Minibinder variants against large ribosomal subunit protein uL6

The target is large ribosomal subunit protein uL6 from the Terrabacteria group.

Target sequence: MSRIGYRKVVLPEGVEVKRDGDMVTVKGAKGTLTREFSPMIKMNINDNIVTFEPTGKYDNKERAMHGTMRANFNNMVEGVTNGFSKTLKLVGVGYRAQAKGSNLTLNVGYSNPVEIAINDDLTVETPNNTTINISGINKQFVGDFAAKVRAVRSPEPYKGKGIRYENEIVRRKEGKTGK

Starting binder sequence: PPRYDFFDVIAFLKEPKNDFSNDQLRGVLRLNRQIGASFRRYVRRVIGPERFDALMRMVRAVAAQ

Co-folded model of the target and the binder:
Amino acid sequence: MSRIGYRKVVLPEGVEVKRDGDMVTVKGAKGTLTREFSPMIKMNINDNIVTFEPTGKYDNKERAMHGTMRANFNNMVEGVTNGFSKTLKLVGVGYRAQAKGSNLTLNVGYSNPVEIAINDDLTVETPNNTTINISGINKQFVGDFAAKVRAVRSPEPYKGKGIRYENEIVRRKEGKTGK
Amino acid sequence: PPRYDFFDVIAFLKEPKNDFSNDQLRGVLRLNRQIGASFRRYVRRVIGPERFDALMRMVRAVAAQ
């Protein structure tokens, strides 16, 4: 059985970790993230090695927390070092997207364009009018924004029209329109 | 990159004054969105309930712009 929570995290060069109580801040080349970590799992920092040590009976709750905390911390390190990204594709005649400043505008078959504000922690680019690149250091924010954009016009099952992840497999239904 | 990280924000909130720039308030807003309830709990502990309530009113006003 894998013990993901026990795997050490090796901090890349230039990554700093600071703590104030349960608040943990990770700083790297791409920016800085802060998150609260439960004291149920002790975080040990030795030079560039971070480990997560259970303090209790290691029941199912603590075992789940152990793995989750290590994964969340590793995502913070990855985010401030390399960043995260998602790419969305628009499929449909006349469907287009444009990112300008702090706003993403979607023309996806509704009477009016849909406008979505871009949070300060995200970079959103439209390299062409059917492609949306979303990137940032916060994995959850990148994922949530991508899901929000896709939900504006999720892919329909007949022609696959809508907004999808670039690698998304859209299940199709036979010869039916209007569902 | 963001102008203010967590420790920058805590540092300026600890100063005994209630006038903050829009950049400072957007820094607070960003961390509140990133961290959520634990950030608010931490800040309220550091600056007290009255200053916290005033701060969050200013942050909400900036968020509405």

All structures and binding outcomes here are computed predictions, not laboratory measurements.

1. Does Gln34Asn make this a better binder? Result: Yes, a far better one by prediction, and it becomes the incumbent, the design that further mutations build on. In binder helix 2, Gln34 lies against target Leu33 and Phe141 and hydrogen-bonds to the backbone of target Thr34. The shorter Asn keeps Phe141 and bonds instead to target Asp121. Binder Arg3 and Arg33 gain salt bridges to target Asp121 and Asp120 respectively, and Arg33 meets target Asn119, while binder Ile35 leaves target Met23. The shorter amide may seat the binder better against this acidic loop.

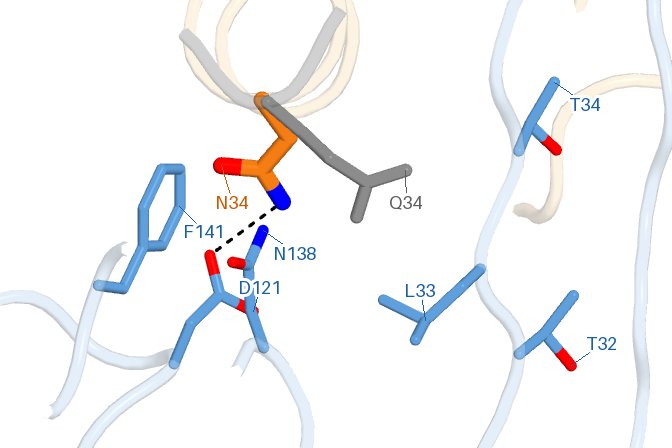
Gln34Asn, with the old side chain gray, the new one orange, and target residues including Thr34, Asp121 and Phe141 blue. Here and below, any dashes link polar atoms that lie close in one sampled model; the text follows the consensus of the predictions, so the two can differ.

2. Were the binder to carry Asn34Ile, how would it fare? Result: Likely far worse than the incumbent. Ile touches target Asp121 and Phe141, but its side chain cannot hydrogen-bond. Binder Arg3 also loses its bond to the backbone of target Asp120, and binder Arg33 loses its contact with target Asn119 and its bridge to Asp121. A branched hydrocarbon seems a poor neighbor for this charged loop.

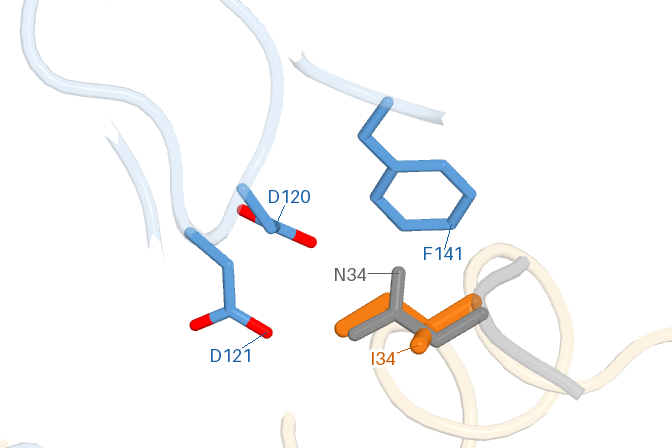
Asn34Ile beside target Asp120, Asp121 and Phe141.

3. Does Phe7Glu + Ser38His strengthen or weaken the complex? Result: It is predicted to weaken it greatly. In the incumbent, Phe7 of helix 1 rests on target strand residues Lys18, Asp20 and Thr25, and Ser38 of helix 3 touches target Glu36. The variant cannot be placed reliably, so its contacts are unknown. Glu7 might be repelled by Asp20, but neither mutation can be blamed individually.

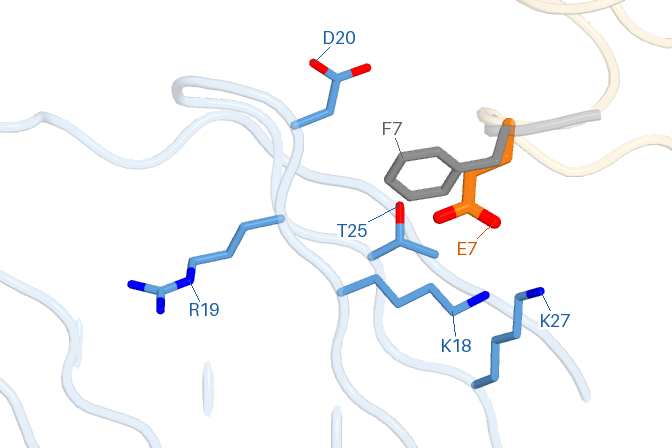
Phe7Glu with target Lys18, Asp20, Thr25 and Lys27.

4. How would you describe the impact of Ser38Val on binding? Result: Strongly negative, by prediction. Binder Ser38 sits against target Glu36, whereas with Val no dependable arrangement of the complex emerges, leaving no contacts to explain the loss. One possibility is that Val, which branches close to the backbone, fits this part of helix 3 badly.

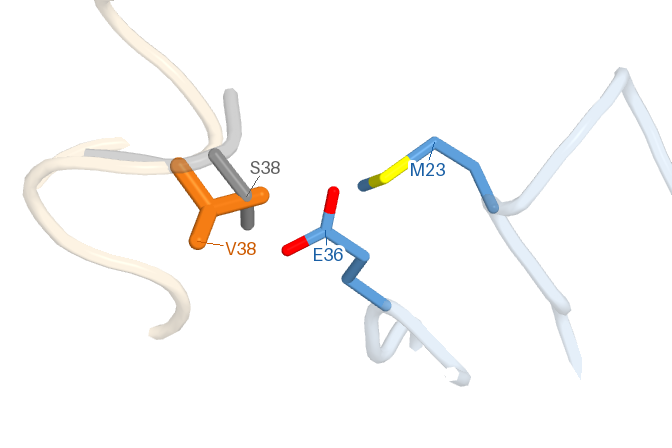
Ser38Val with target Met23 and Glu36.

5. Does Arg3Phe + Phe7Asp make this a better binder? Result: No, it is predicted to be far worse. Arg3, in the binder's opening loop, bonds to the backbone of target Asp120 and pairs with target Asp121; Phe3 finds no lasting partner. Binder Asp7 forms a salt bridge with target Lys18 but gives up target Thr25 and brings its negative charge near target Asp20. Binder Arg33 loses its bridge to Asp120, though binder Ile35 regains target Met23. Either mutation could be costly.

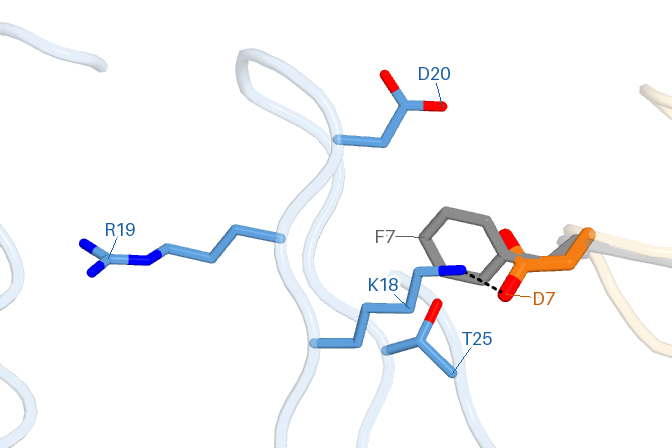
Phe7Asp among target Lys18, Arg19, Asp20 and Thr25.

6. How would a binder carrying Asn34Arg compare with the incumbent? Result: It would likely fare far worse. Arg34 keeps target Phe141, forms a salt bridge with target Asp121 and bonds to the backbone of target Thr32, while binder Phe7 picks up target Arg19. However, binder Arg3 loses its bridge to Asp121 and its backbone bond with target Asp120, and binder Arg33 leaves target Asn119. The long newcomer may displace neighbors that already serve this loop well.

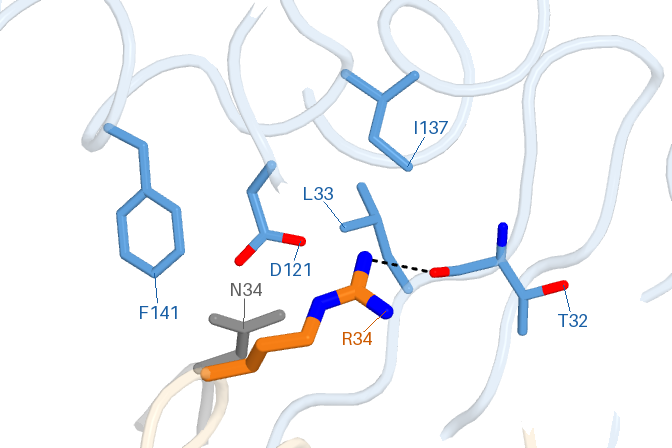
Asn34Arg near target Thr32, Asp121 and Phe141.

7. Does Asp5His + Phe7Leu strengthen or weaken the complex? Result: It weakens the modelled complex. His5, in the binder's opening loop, touches target Thr32 just as Asp did. Binder Leu7 retains target Lys18 and Thr25 but no longer reaches target Asp20, and binder Arg3 gains a salt bridge with target Asp120. These contacts do not explain the decline, which could come from either mutation.

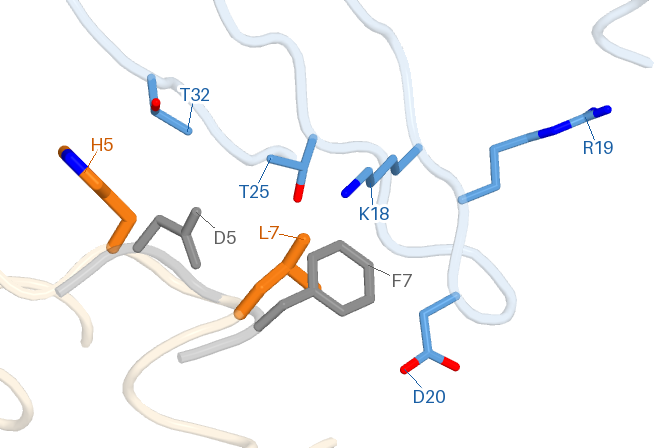
Asp5His + Phe7Leu with target Lys18, Asp20, Thr25 and Thr32.

8. What is the impact of Asp5Arg + Arg30Asp on binding? Result: It is expected to be strongly negative. The incumbent's Asp5 touches target Thr32, and its Arg30, in helix 2, forms a salt bridge with target Asp121. With both charges reversed, the binder's position becomes uncertain. Repulsion between Asp30 and the acidic target loop is plausible, but neither mutation is tested alone.

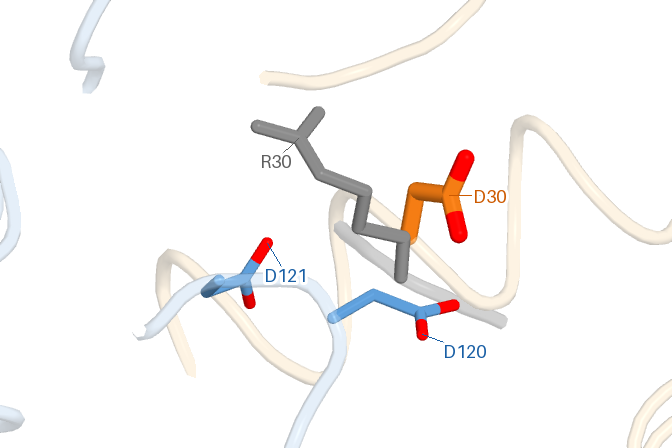
Arg30Asp with target Asp120 and Asp121.

9. Does Ser38Pro + Tyr42His make this a better binder? Result: Yes, according to the prediction, and both mutations join Asn34 in the incumbent. In binder helix 3, Pro38 keeps the contact Ser made with target Glu36 and adds target Met23. Binder His42, like Tyr, hydrogen-bonds to target Asp20 and lies against both it and Met23. The proline ring may supply useful nonpolar packing or stiffen the helix's start, but the gain belongs to the pair.

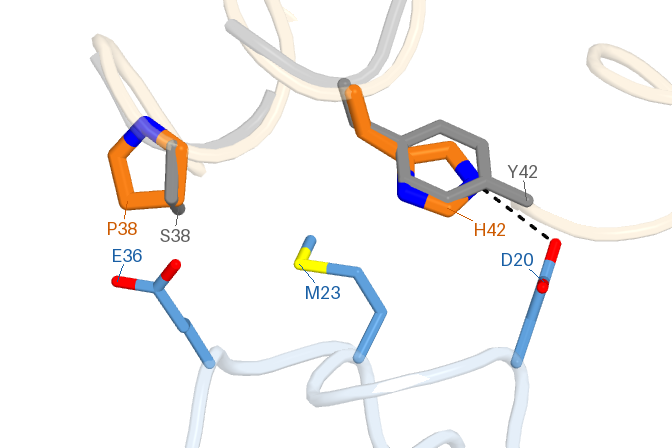
Ser38Pro + Tyr42His beside target Asp20, Met23 and Glu36.

10. Were the binder now to carry Asn34Gln, how would it fare? Result: Likely worse than the incumbent. Gln keeps target Phe141 and returns to target Leu33 and the backbone of target Thr34, abandoning the hydrogen bond to target Asp121. Binder Arg33 loses its bridge to target Asp120, and binder His42 its packing against target Asp20. The same amide, one carbon farther out, again appears less well placed.

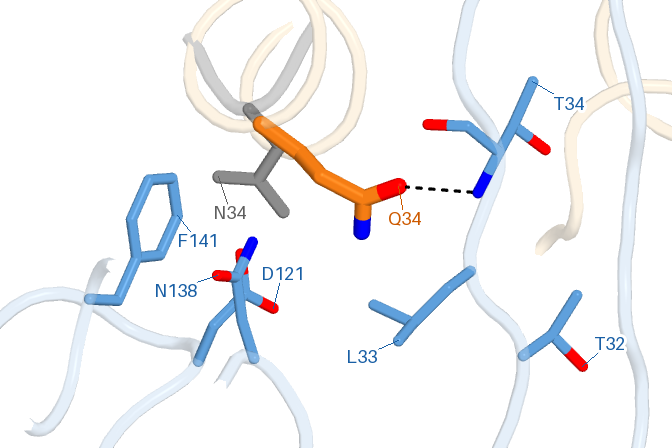
Asn34Gln among target Leu33, Thr34, Asp121 and Phe141.

11. Does Arg3Phe alone strengthen or weaken the complex? Result: It weakens the predicted complex considerably. The incumbent's Arg3 forms salt bridges with target Asp120 and Asp121 and bonds to the Asp120 backbone. Phe makes no consistent contact, and binder His42 stops packing against target Asp20. Losing this charged anchor probably contributes to the outcome of variant 5 too.

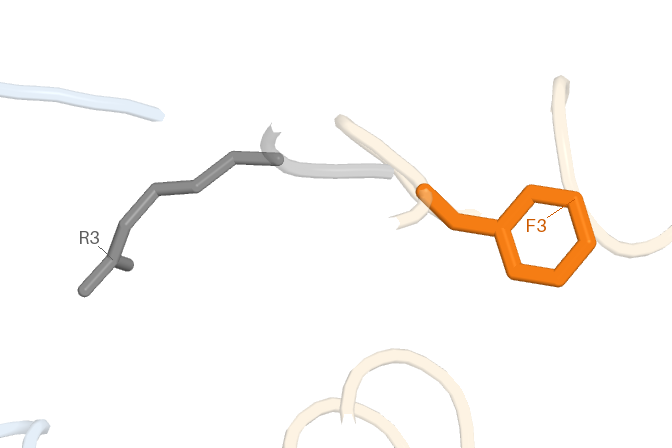
Arg3Phe, with the old binder laid onto the new pose and no target residue near enough to draw.

12. How would you describe the impact of Asn34Met on binding? Result: Negative, as computed. Binder Met34 still rests on target Phe141, but the hydrogen bond to target Asp121 disappears. With no other contacts changing, this suggests that the bond matters and that nonpolar packing cannot replace it.

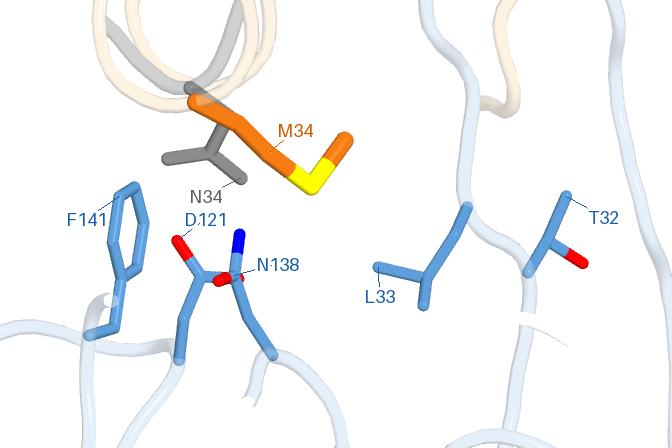
Asn34Met near target Leu33, Asp121 and Phe141.

13. Does Arg41Phe make this a better binder? Result: No, a worse one in the prediction. Arg41, in binder helix 3, forms a salt bridge with target Glu36, while Phe settles against nothing on the target. An uncharged ring presumably has little to offer that carboxylate.

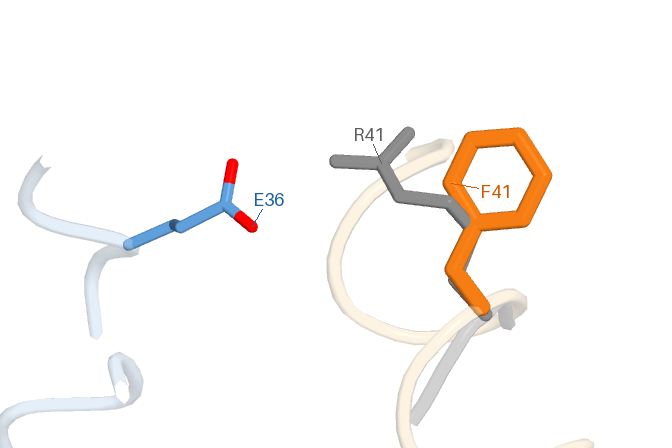
Arg41Phe with target Glu36.

14. Were the binder to carry Asn34Asp, how would it fare? Result: Likely worse than the incumbent. Asp is nearly the same shape as Asn and keeps target Phe141, but it replaces a hydrogen-bond donor with a negative charge beside target Asp121. Binder Arg3 also loses its bond to the backbone of target Asp120. Matching size is apparently not enough when the charges repel.

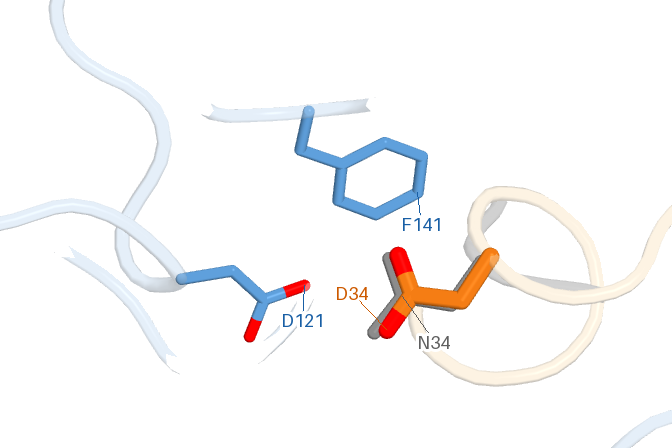
Asn34Asp beside target Asp121 and Phe141.

15. Does Phe7Ile strengthen or weaken the complex? Result: It is predicted to strengthen it, and Ile7 enters the incumbent. Binder Phe7 spreads across target Lys18, Arg19, Asp20 and Thr25, whereas Ile touches only Lys18 and Thr25. A compact hydrocarbon may fit their nonpolar portions more comfortably, though the contacts alone do not explain the gain. Leu has the same partners in variant 7, so that setback may reflect its different shape or the accompanying Asp5His.

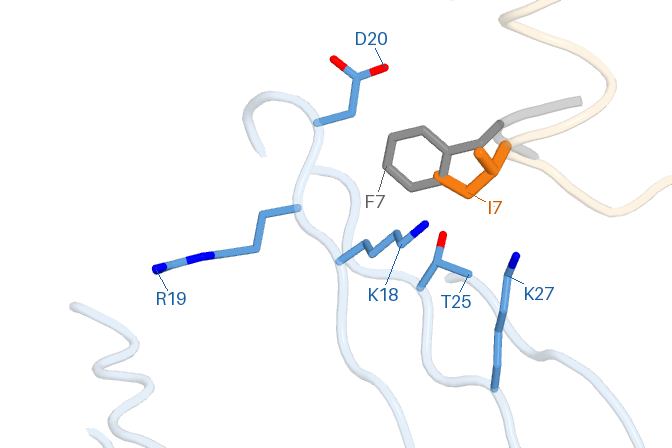
Phe7Ile among target Lys18, Arg19, Asp20 and Thr25.

The best design overall carries Phe7Ile + Gln34Asn + Ser38Pro + Tyr42His. It is predicted to bind far better than the start, and its interface is modelled with confidence.

Final binder sequence: PPRYDFIDVIAFLKEPKNDFSNDQLRGVLRLNRNIGAPFRRHVRRVIGPERFDALMRMVRAVAAQ

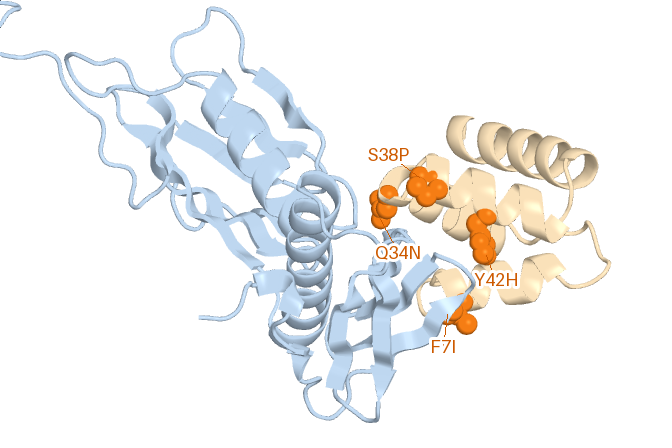
The whole final complex, with the target pale blue, the binder pale orange, and side chains that differ from the start as orange spheres.

What does this target want from a binder? At the target's acidic Asp120 and Asp121 loop, the predictions favor positive charge, supplied by binder Arg3, Arg30 and Arg33, with the direct evidence coming from Arg3. At binder position 34 they favor a short, neutral hydrogen-bond donor: Asn engages target Asp121 while touching target Phe141, and outperforms Gln, Met, Asp, Ile and Arg.

Along the target's strands, they favor binder Ile7 against Lys18 and Thr25, binder Arg41 opposite Glu36, and the binder pair Pro38 and His42 around Met23. Binder Phe6 and Ile35 add nonpolar packing on target Met23 and Thr34, though neither is varied.

The predictions argue against trading binder Arg3 or Arg41 for Phe, and against Val at binder position 38. They also disfavor acids facing the target's aspartates, as seen directly at binder position 34 and suggested by paired mutations at 7 and 30. Even a new salt bridge, like that of binder Arg34, can accompany weaker predicted binding when neighboring contacts are lost.